User: The target is a Cyanovirin-N domain-containing protein from Hymenochaetales.

Target sequence: MKFFATPLVTFIFGLGALGATIRSNQGSTANTKNSGLDRCPTAYVVSTQIIQAGSISINRSTYACPDDSLRQALQTPPPASKNISSNAFGRRELVQKRNAAECRNAAPECQCGQSFQCACQNVTAEAPVPTDCASLISSTSVIAQAAGASFLVEPDNFELISFGTCALEWTNLGCDTLEYCWDELGDTGGVVNQLCFEEGGGTAAACSADDDLWLLQSLRVGS

Starting minibinder: MLLLLLFFNGLFYPIMKKAFREYRELKEKFKDFSEEEFRSTKEFKEFMKEASKVFKKYNATFIPV

This is the structural model for those sequences.
Amino acid sequence: MKFFATPLVTFIFGLGALGATIRSNQGSTANTKNSGLDRCPTAYVVSTQIIQAGSISINRSTYACPDDSLRQALQTPPPASKNISSNAFGRRELVQKRNAAECRNAAPECQCGQSFQCACQNVTAEAPVPTDCASLISSTSVIAQAAGASFLVEPDNFELISFGTCALEWTNLGCDTLEYCWDELGDTGGVVNQLCFEEGGGTAAACSADDDLWLLQSLRVGS
Amino acid sequence: MLLLLLFFNGLFYPIMKKAFREYRELKEKFKDFSEEEFRSTKEFKEFMKEASKVFKKYNATFIPV
């Protein structure tokens, strides 16, 4: 047991801690009616990793929805095209500057700096604990510095990061792979943590991009 | 199935997106106002009143960002 401190202690203690984390995530996902896993029962794990952000371990999972159930549950039309929408841009989109030094792609594939609107929802009995969300949010800056400023999400995939009772779920509703920025995920998560959870506005939150290409949710997981 | 929570939850996201579009249009009309000035307008207050009524049916709250 004490013979492998890192990867095999993660398996031995990780079966305990991973078991608790996995059971917490599985239980939390099953407890939220508003998650992509609830909307897409056929969703499957594309990848899973644990990200170290200082002393905090962040669970990161990528899920794919292999049918149209995610879009039907959100009442979002199927993608019109699978090609790069930037190649079909009007002239206004072509003059749009690459805003984020953090993106490698041009808009609209780069969604960093995209405007959005938010709502609080009362869909679960309890909100995420606001300090768990604060820890998750602060970790996005550490991830950006360590692993690169942005991440990619394929169409109909959703990215789920979590710590304790708090999850942030980012869903690509577009036709092409989208790029989003870690620190913007954290900034948006911070806005809803304050207004929905700290101030009691709801037990969950949803933010939609103004171009309708993505949905960010903050949800209770774990217990 | 039940017209209750499951049906209403399935309809919230289109309702939410419609309100988000209307709010964007309102912000564009008042783009020359400061945030404080915009939030003081009759138009903002009426929008928030209407959005609150609609969102309350879905156990939700509009966040004016």

Reply: All structures and binding effects discussed here are computed predictions, not measurements.

User: What do Gly10Pro and Lys17Leu do to the starting binder?

Reply: Together they are predicted to strengthen binding, and this mutant becomes the template for further edits. The binder's loop residue Gly10 hydrogen-bonds through its backbone to target Gln75, whereas Pro10 has no lasting contact. In the first helix, Lys17 rests against target Ser208, which Leu17 only grazes. Proline may stiffen the loop, but the binder docks differently and these contacts don't explain the gain.

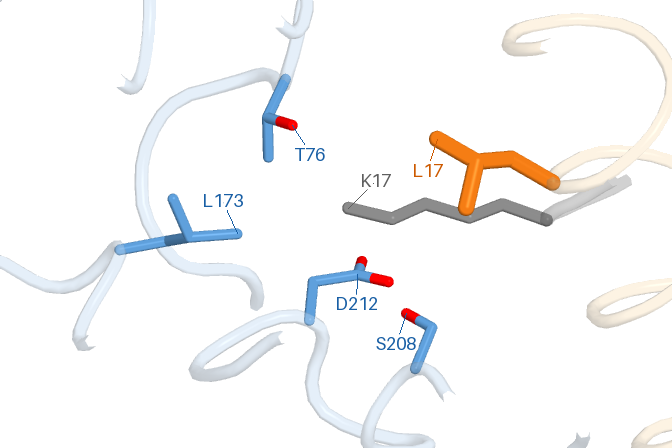
Lys17Leu near target Thr76, Ser208 and Asp212, with the old side chain gray, the new one orange and target residues blue. Each close-up shows one of several predicted models, with close polar atoms joined by dashes; the text counts only contacts that most of the models share.

User: What about Ile63Val, in the binder's strand?

Reply: Computed binding goes up, so Val63 joins the template. Both residues make a backbone hydrogen bond with target Cys118 and pack against Cys118, Ala119 and Leu195. Valine keeps the branched, greasy shape that suits a strand but no longer reaches target Cys120. The pose shifts, and the contacts give no clear reason for the improvement.

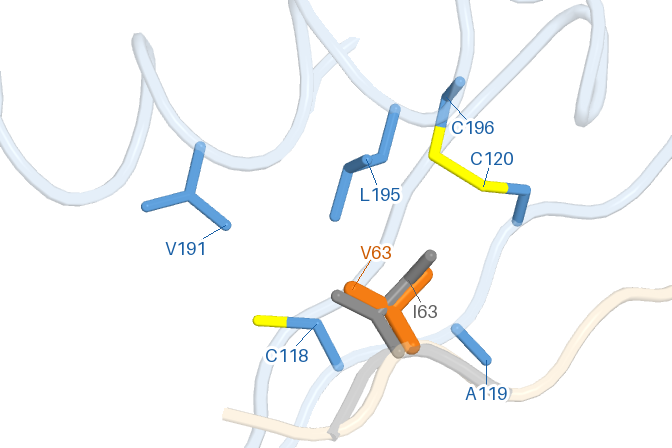
Ile63Val beside target Cys118, Ala119, Cys120 and Leu195.

User: How does Lys27Phe fare?

Reply: It is predicted to weaken binding greatly. Lys27, in the binder's first helix, only brushes target Arg92, Gln117 and Asp210, yet with phenylalanine no reliable pose emerges. A rigid, nonpolar ring may suit this polar patch poorly. The template keeps lysine.

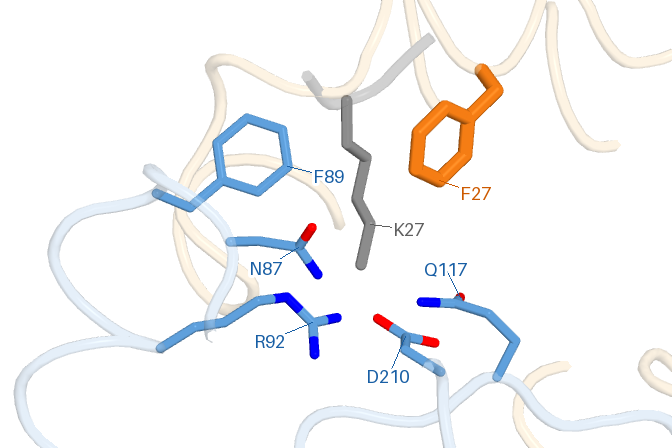
Lys27Phe laid onto the earlier pose, near target Arg92, Gln117 and Asp210.

User: And Leu3Trp with Arg24His?

Reply: Computed binding falls sharply, and both edits are dropped. In the binder's opening loop, Leu3 has no stable contact and Trp3 just skims target Leu37. In the first helix, Arg24 packs on target Asp210 and hydrogen-bonds to its backbone; His24 also packs and hydrogen-bonds there. The pose shifts, and binder Leu6 leaves target Arg39. Arginine's reach and charge may matter, but either edit could be responsible.

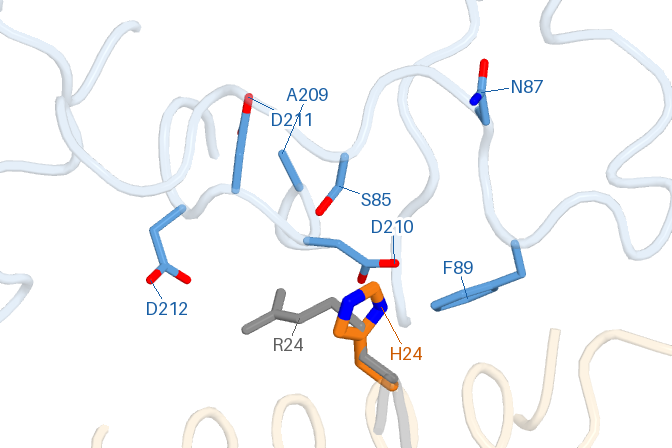
Arg24His near target Ala209, Asp210, Asp211 and Asp212.

User: What happens with Arg24Tyr and Tyr58Asn?

Reply: The pair is predicted to weaken binding severely, so the template stands. The binder docks differently, with Tyr24 against target Leu18 instead of Asp210. In the binder's third helix, Tyr58 makes a backbone hydrogen bond to target Gln121, while Asn58 holds no consistent contact. Losing both attachments plausibly hurts, though their shares can't be separated.

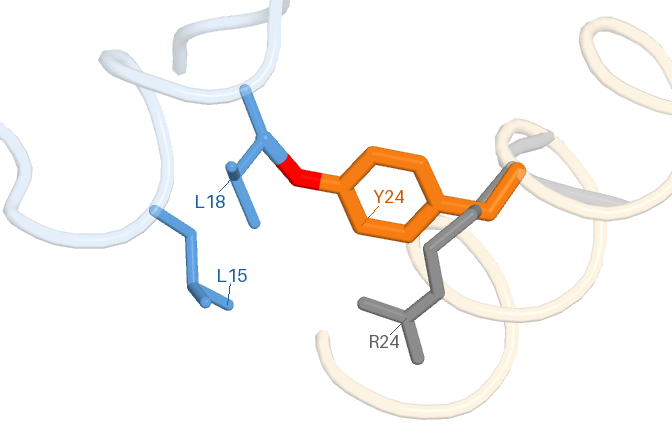
Arg24Tyr near target Leu15 and Leu18, with the old binder laid onto the new pose.

User: How about Leu4Met plus Tyr13Phe?

Reply: Computed binding drops steeply, and neither is kept. The binder's loop residue 4 gains a contact with target Val221. In the first helix, Phe13 retains tyrosine's packing on target Leu74 and adds Leu215 as the pose shifts. Tyrosine's hydroxyl is gone, but the added packing leaves the loss unexplained.

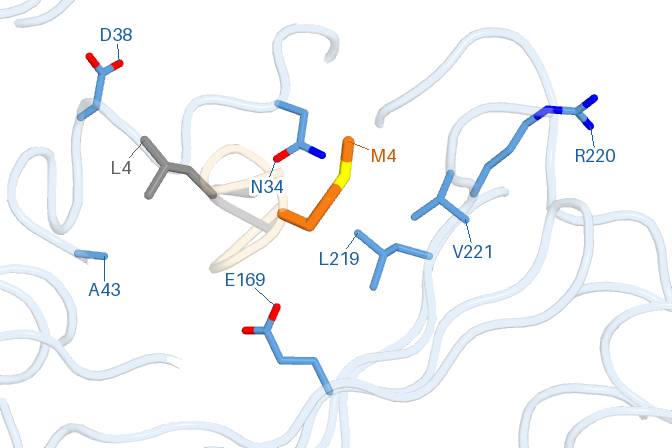
Leu4Met near target Glu169, Leu219 and Val221.

User: What does Asn59Asp do?

Reply: Predicted binding is essentially unchanged, so the template stays. Position 59, in the loop before the binder's strand, pairs backbone to backbone with target Asn122. Aspartate preserves this and adds hydrogen bonding and packing with that residue. However, the pose shifts, separating binder Leu6 from target Arg39 and binder Phe8 from target Gln121 and Ala206. Gains and losses may cancel.

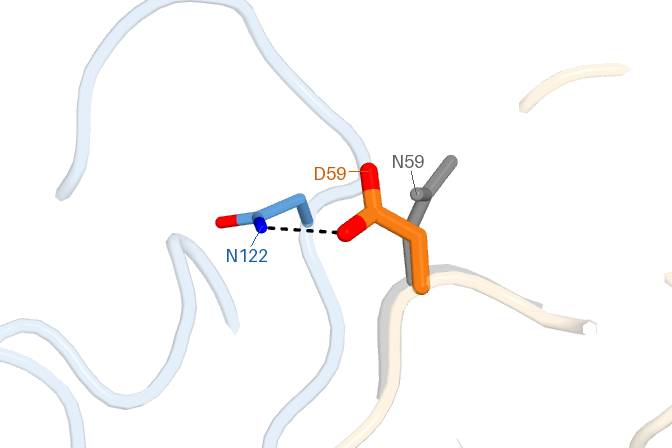
Asn59Asp beside target Asn122.

User: And Val65Phe, at the binder's C-terminus?

Reply: This edit is predicted to weaken binding substantially and is set aside. Val65 sits against target Phe116 and Cys118. Phe65 keeps these, reaches target Arg92 and Val191, and makes a backbone hydrogen bond to Gln117. The extra contacts don't account for the decline; perhaps fitting the larger ring forces a less favorable pose.

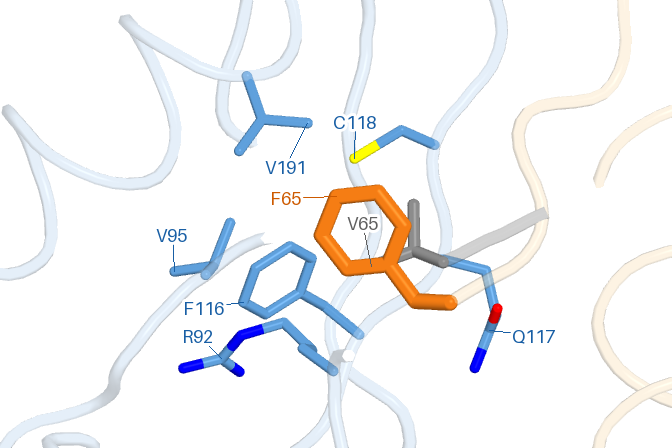
Val65Phe among target Arg92, Phe116, Cys118 and Val191.

User: What comes of Tyr23Glu?

Reply: Computed binding goes far down, and tyrosine stays. Tyr23, in the binder's first helix, lies against target Gln117, while the glutamate mutant has no dependable pose. A likely reason is that glutamate removes a broad packing surface and brings negative charge near target Asp210.

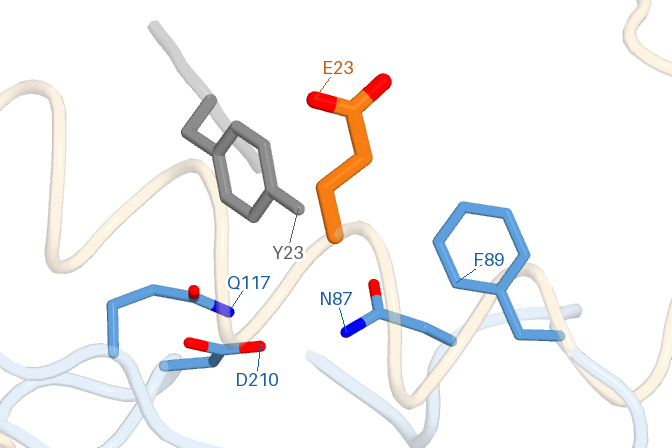
Tyr23Glu laid onto the earlier pose, near target Phe89, Gln117 and Asp210.

User: Does Leu6Glu change anything?

Reply: Computed binding holds about level, and the template keeps leucine. The binder's loop residue Leu6 packs on target Arg39. Glutamate could in principle form a salt bridge there, but it finds no regular partner in the shifted pose. That leucine contact therefore seems dispensable.

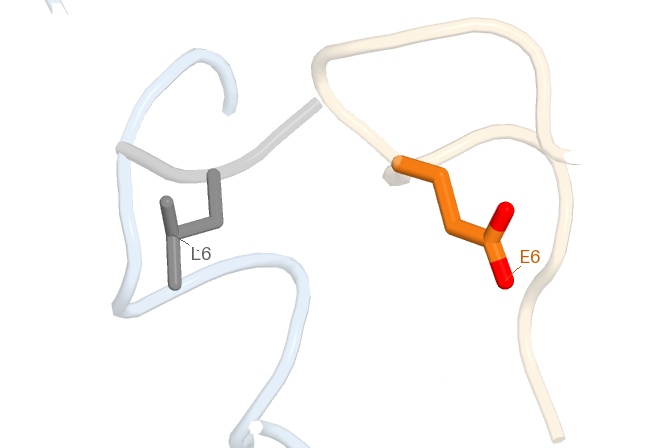
Leu6Glu with the old binder laid onto the new pose and no target residue close enough to draw.

User: What about Leu5His together with Phe30Tyr?

Reply: They are predicted to weaken binding a great deal and are not carried forward. The binder's loop residue Leu5 rests on target Glu169, whereas His5 merely grazes target Val123 and Thr124 in a different pose. Position 30, in the first helix, has no sustained target contact either way, so any effect there is probably indirect. Neither edit can be singled out.

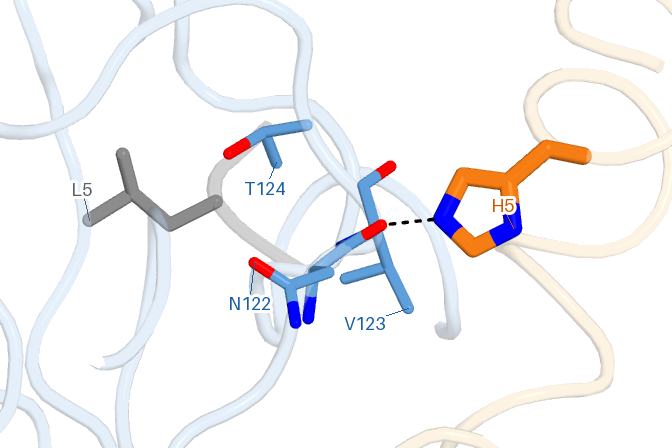
Leu5His near target Asn122, Val123 and Thr124, with the old binder laid onto the new pose.

User: How does Asn59Gln compare with the template?

Reply: Computed binding goes down, and the edit is discarded. The binder docks differently, and Gln59 trades the backbone pairing with target Asn122 for one with target Asn25, also packing on Gln26. Since aspartate preserves the original pairing, this loop may prefer a short side chain.

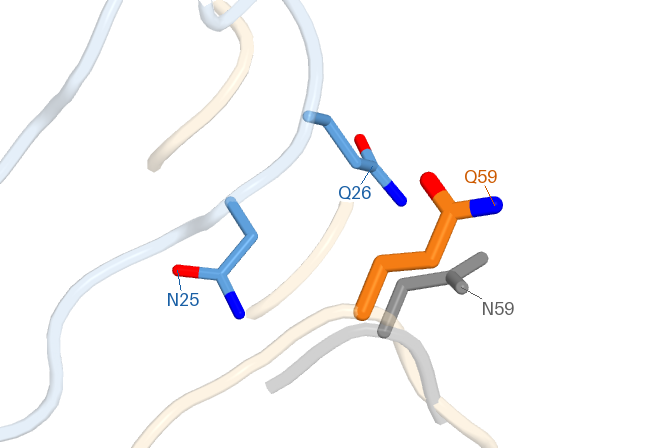
Asn59Gln near target Asn25 and Gln26, with the old binder laid onto the new pose.

User: And Tyr13Met with Phe20Gly?

Reply: Predicted binding is much weaker, so both aromatics remain in the binder's first helix. Met13 loses tyrosine's contact with target Leu74. Phe20 covers target Gln117, Cys118, Ala119 and Ser208, while Gly20 scarcely meets Gln117 and Ser208, and the pose changes. Glycine removes packing and tends to destabilize helices, making it a plausible cause, though methionine may contribute.

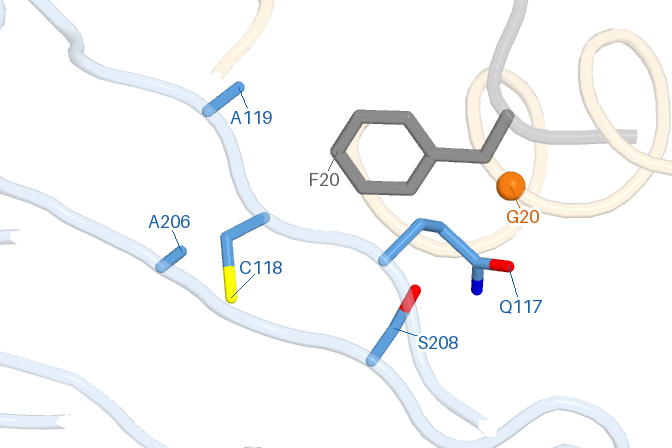
Phe20Gly beside target Gln117, Cys118, Ala119 and Ser208.

User: What do Leu5Asn and Asn59Asp do together?

Reply: They are predicted to strengthen binding, and both enter the template. Binder residue 5 exchanges packing on target Glu169 for a hydrogen bond to the backbone of target Asp38, a natural role for asparagine's amide. Binder Asp59 keeps the backbone pairing with target Asn122 and packs against it as the pose shifts. Asn59Asp alone is neutral, which points to Asn5, by itself or in cooperation with Asp59.

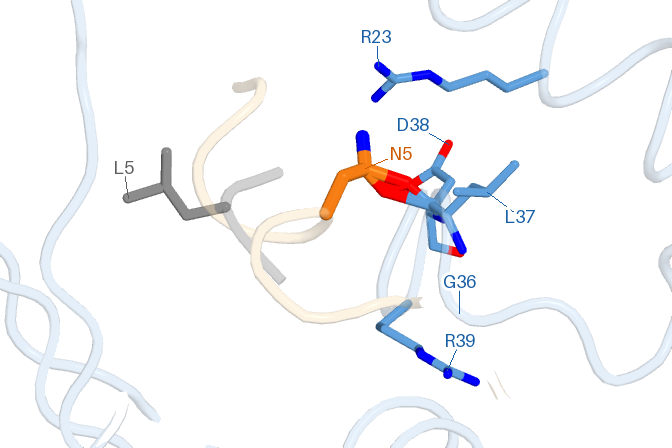
Leu5Asn near target Leu37, Asp38 and Arg39, with the old binder laid onto the new pose.

User: How do Leu6Val and Val63Ile fare?

Reply: Computed binding barely moves, and the template is retained. Binder Leu6 now packs on target Gln217, while Val6 meets target Val123 in a shifted pose. In the binder's strand, Ile63 keeps valine's contacts and regains target Cys120. The edits could each be neutral or could offset one another.

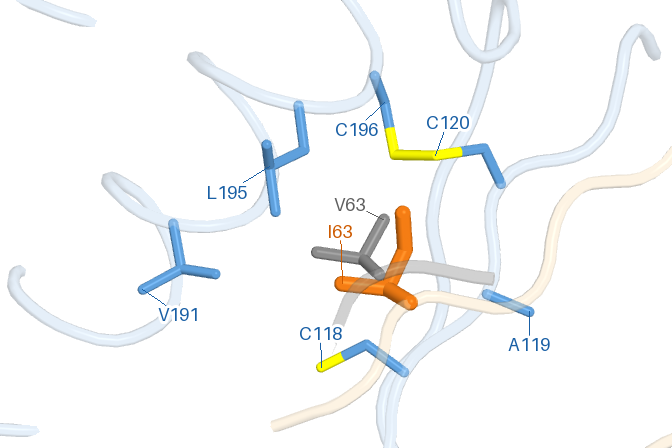
Val63Ile, from the mutant with Leu6Val, beside target Cys118, Cys120 and Leu195.

User: And Leu6Tyr with Val63Ile?

Reply: Predicted binding stays about the same, so neither is adopted. Binder Tyr6 leaves target Gln217 to lie against Lys33, Asn34 and Val123, and binder Ile63 again reaches target Cys120. Alongside isoleucine, the loop seems to accommodate quite different side chains through shifts in pose.

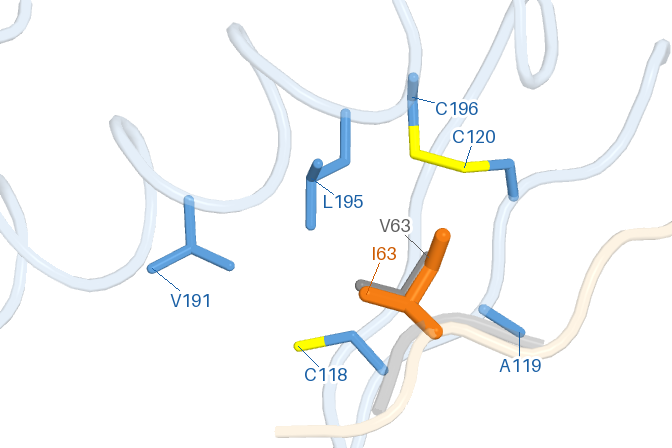
Val63Ile, from the mutant with Leu6Tyr, beside target Cys118, Ala119 and Leu195.

User: What about Leu6Val alone?

Reply: It is predicted to weaken binding, so leucine remains. Binder Val6 swaps packing on target Gln217 for a backbone hydrogen bond to Asn34. As the pose shifts, binder Phe7 gains target Gln121, and binder Arg21 replaces Arg24 in a salt bridge with target Asp212. Binder Val65 also loses its backbone hydrogen bond to target Gln117. The neutral result with Val63Ile suggests that isoleucine compensates for this edit.

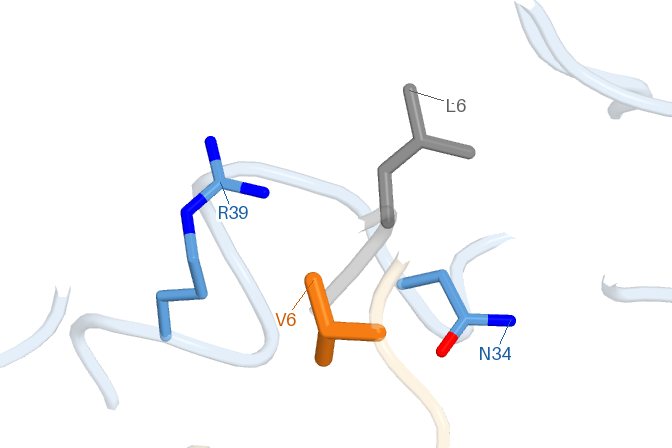
Leu6Val near target Asn34 and Arg39, with the old binder laid onto the new pose.

User: What happens with Leu4Phe and Phe12His?

Reply: Computed binding goes down markedly, and the template is unchanged. The binder's loop residue Leu4 lightly touches target Gly36 and Glu169, while Phe4 has no persistent contact. In the first helix, Phe12 packs on target Gln121, but His12 hydrogen-bonds to the backbone of target Leu74 in a different pose. Lost aromatic packing may matter, though the edits aren't separated.

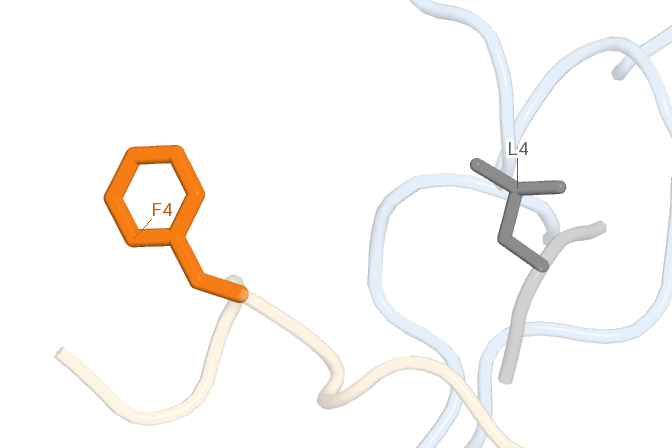
Leu4Phe with the old binder laid onto the new pose and no target residue close enough to draw.

User: Which design is best overall?

Reply: The one carrying Leu5Asn, Gly10Pro, Lys17Leu, Asn59Asp and Ile63Val. It is predicted to bind far more strongly than the starting binder, with a confidently modelled interface.

Final sequence: MLLLNLFFNPLFYPIMLKAFREYRELKEKFKDFSEEEFRSTKEFKEFMKEASKVFKKYDATFVPV

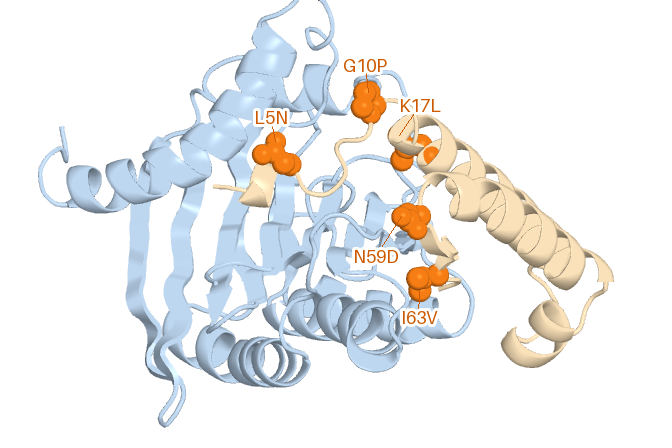
The final complex, with the target pale blue, the binder pale orange and side chains that differ from the start as orange spheres.

User: So what does this target want from a binder?

Reply: The predictions favor a binder that pairs along the target's strand, with the backbones of binder Val63, Thr61 and Asp59 bonded to target Cys118, Cys120 and Asn122. Position 63 suits a branched hydrophobic residue, valine or isoleucine depending on context. Position 59 suits short aspartate or asparagine, and position 65 prefers valine to phenylalanine.

Alongside, the binder's first helix lays Phe12, Met16, Phe20 and Tyr23 over the target's Gln117 to Gln121 stretch, with Tyr13 on target Leu74 and Arg24 reaching the acidic target residues Asp210 and Asp212. The predictions favor keeping these aromatics and the arginine, although the evidence at 12, 13, 20 and 24 comes from paired edits. In the opening loop, they favor a hydrogen-bonding asparagine at 5, alongside Asp59, while position 6 is more forgiving.

They argue against glutamate at binder position 23, phenylalanine at 27 or 65, glutamine at 59, and valine at 6 without isoleucine at 63. Extra contacts alone are a poor guide, since several mutants gain them while predicted binding falls.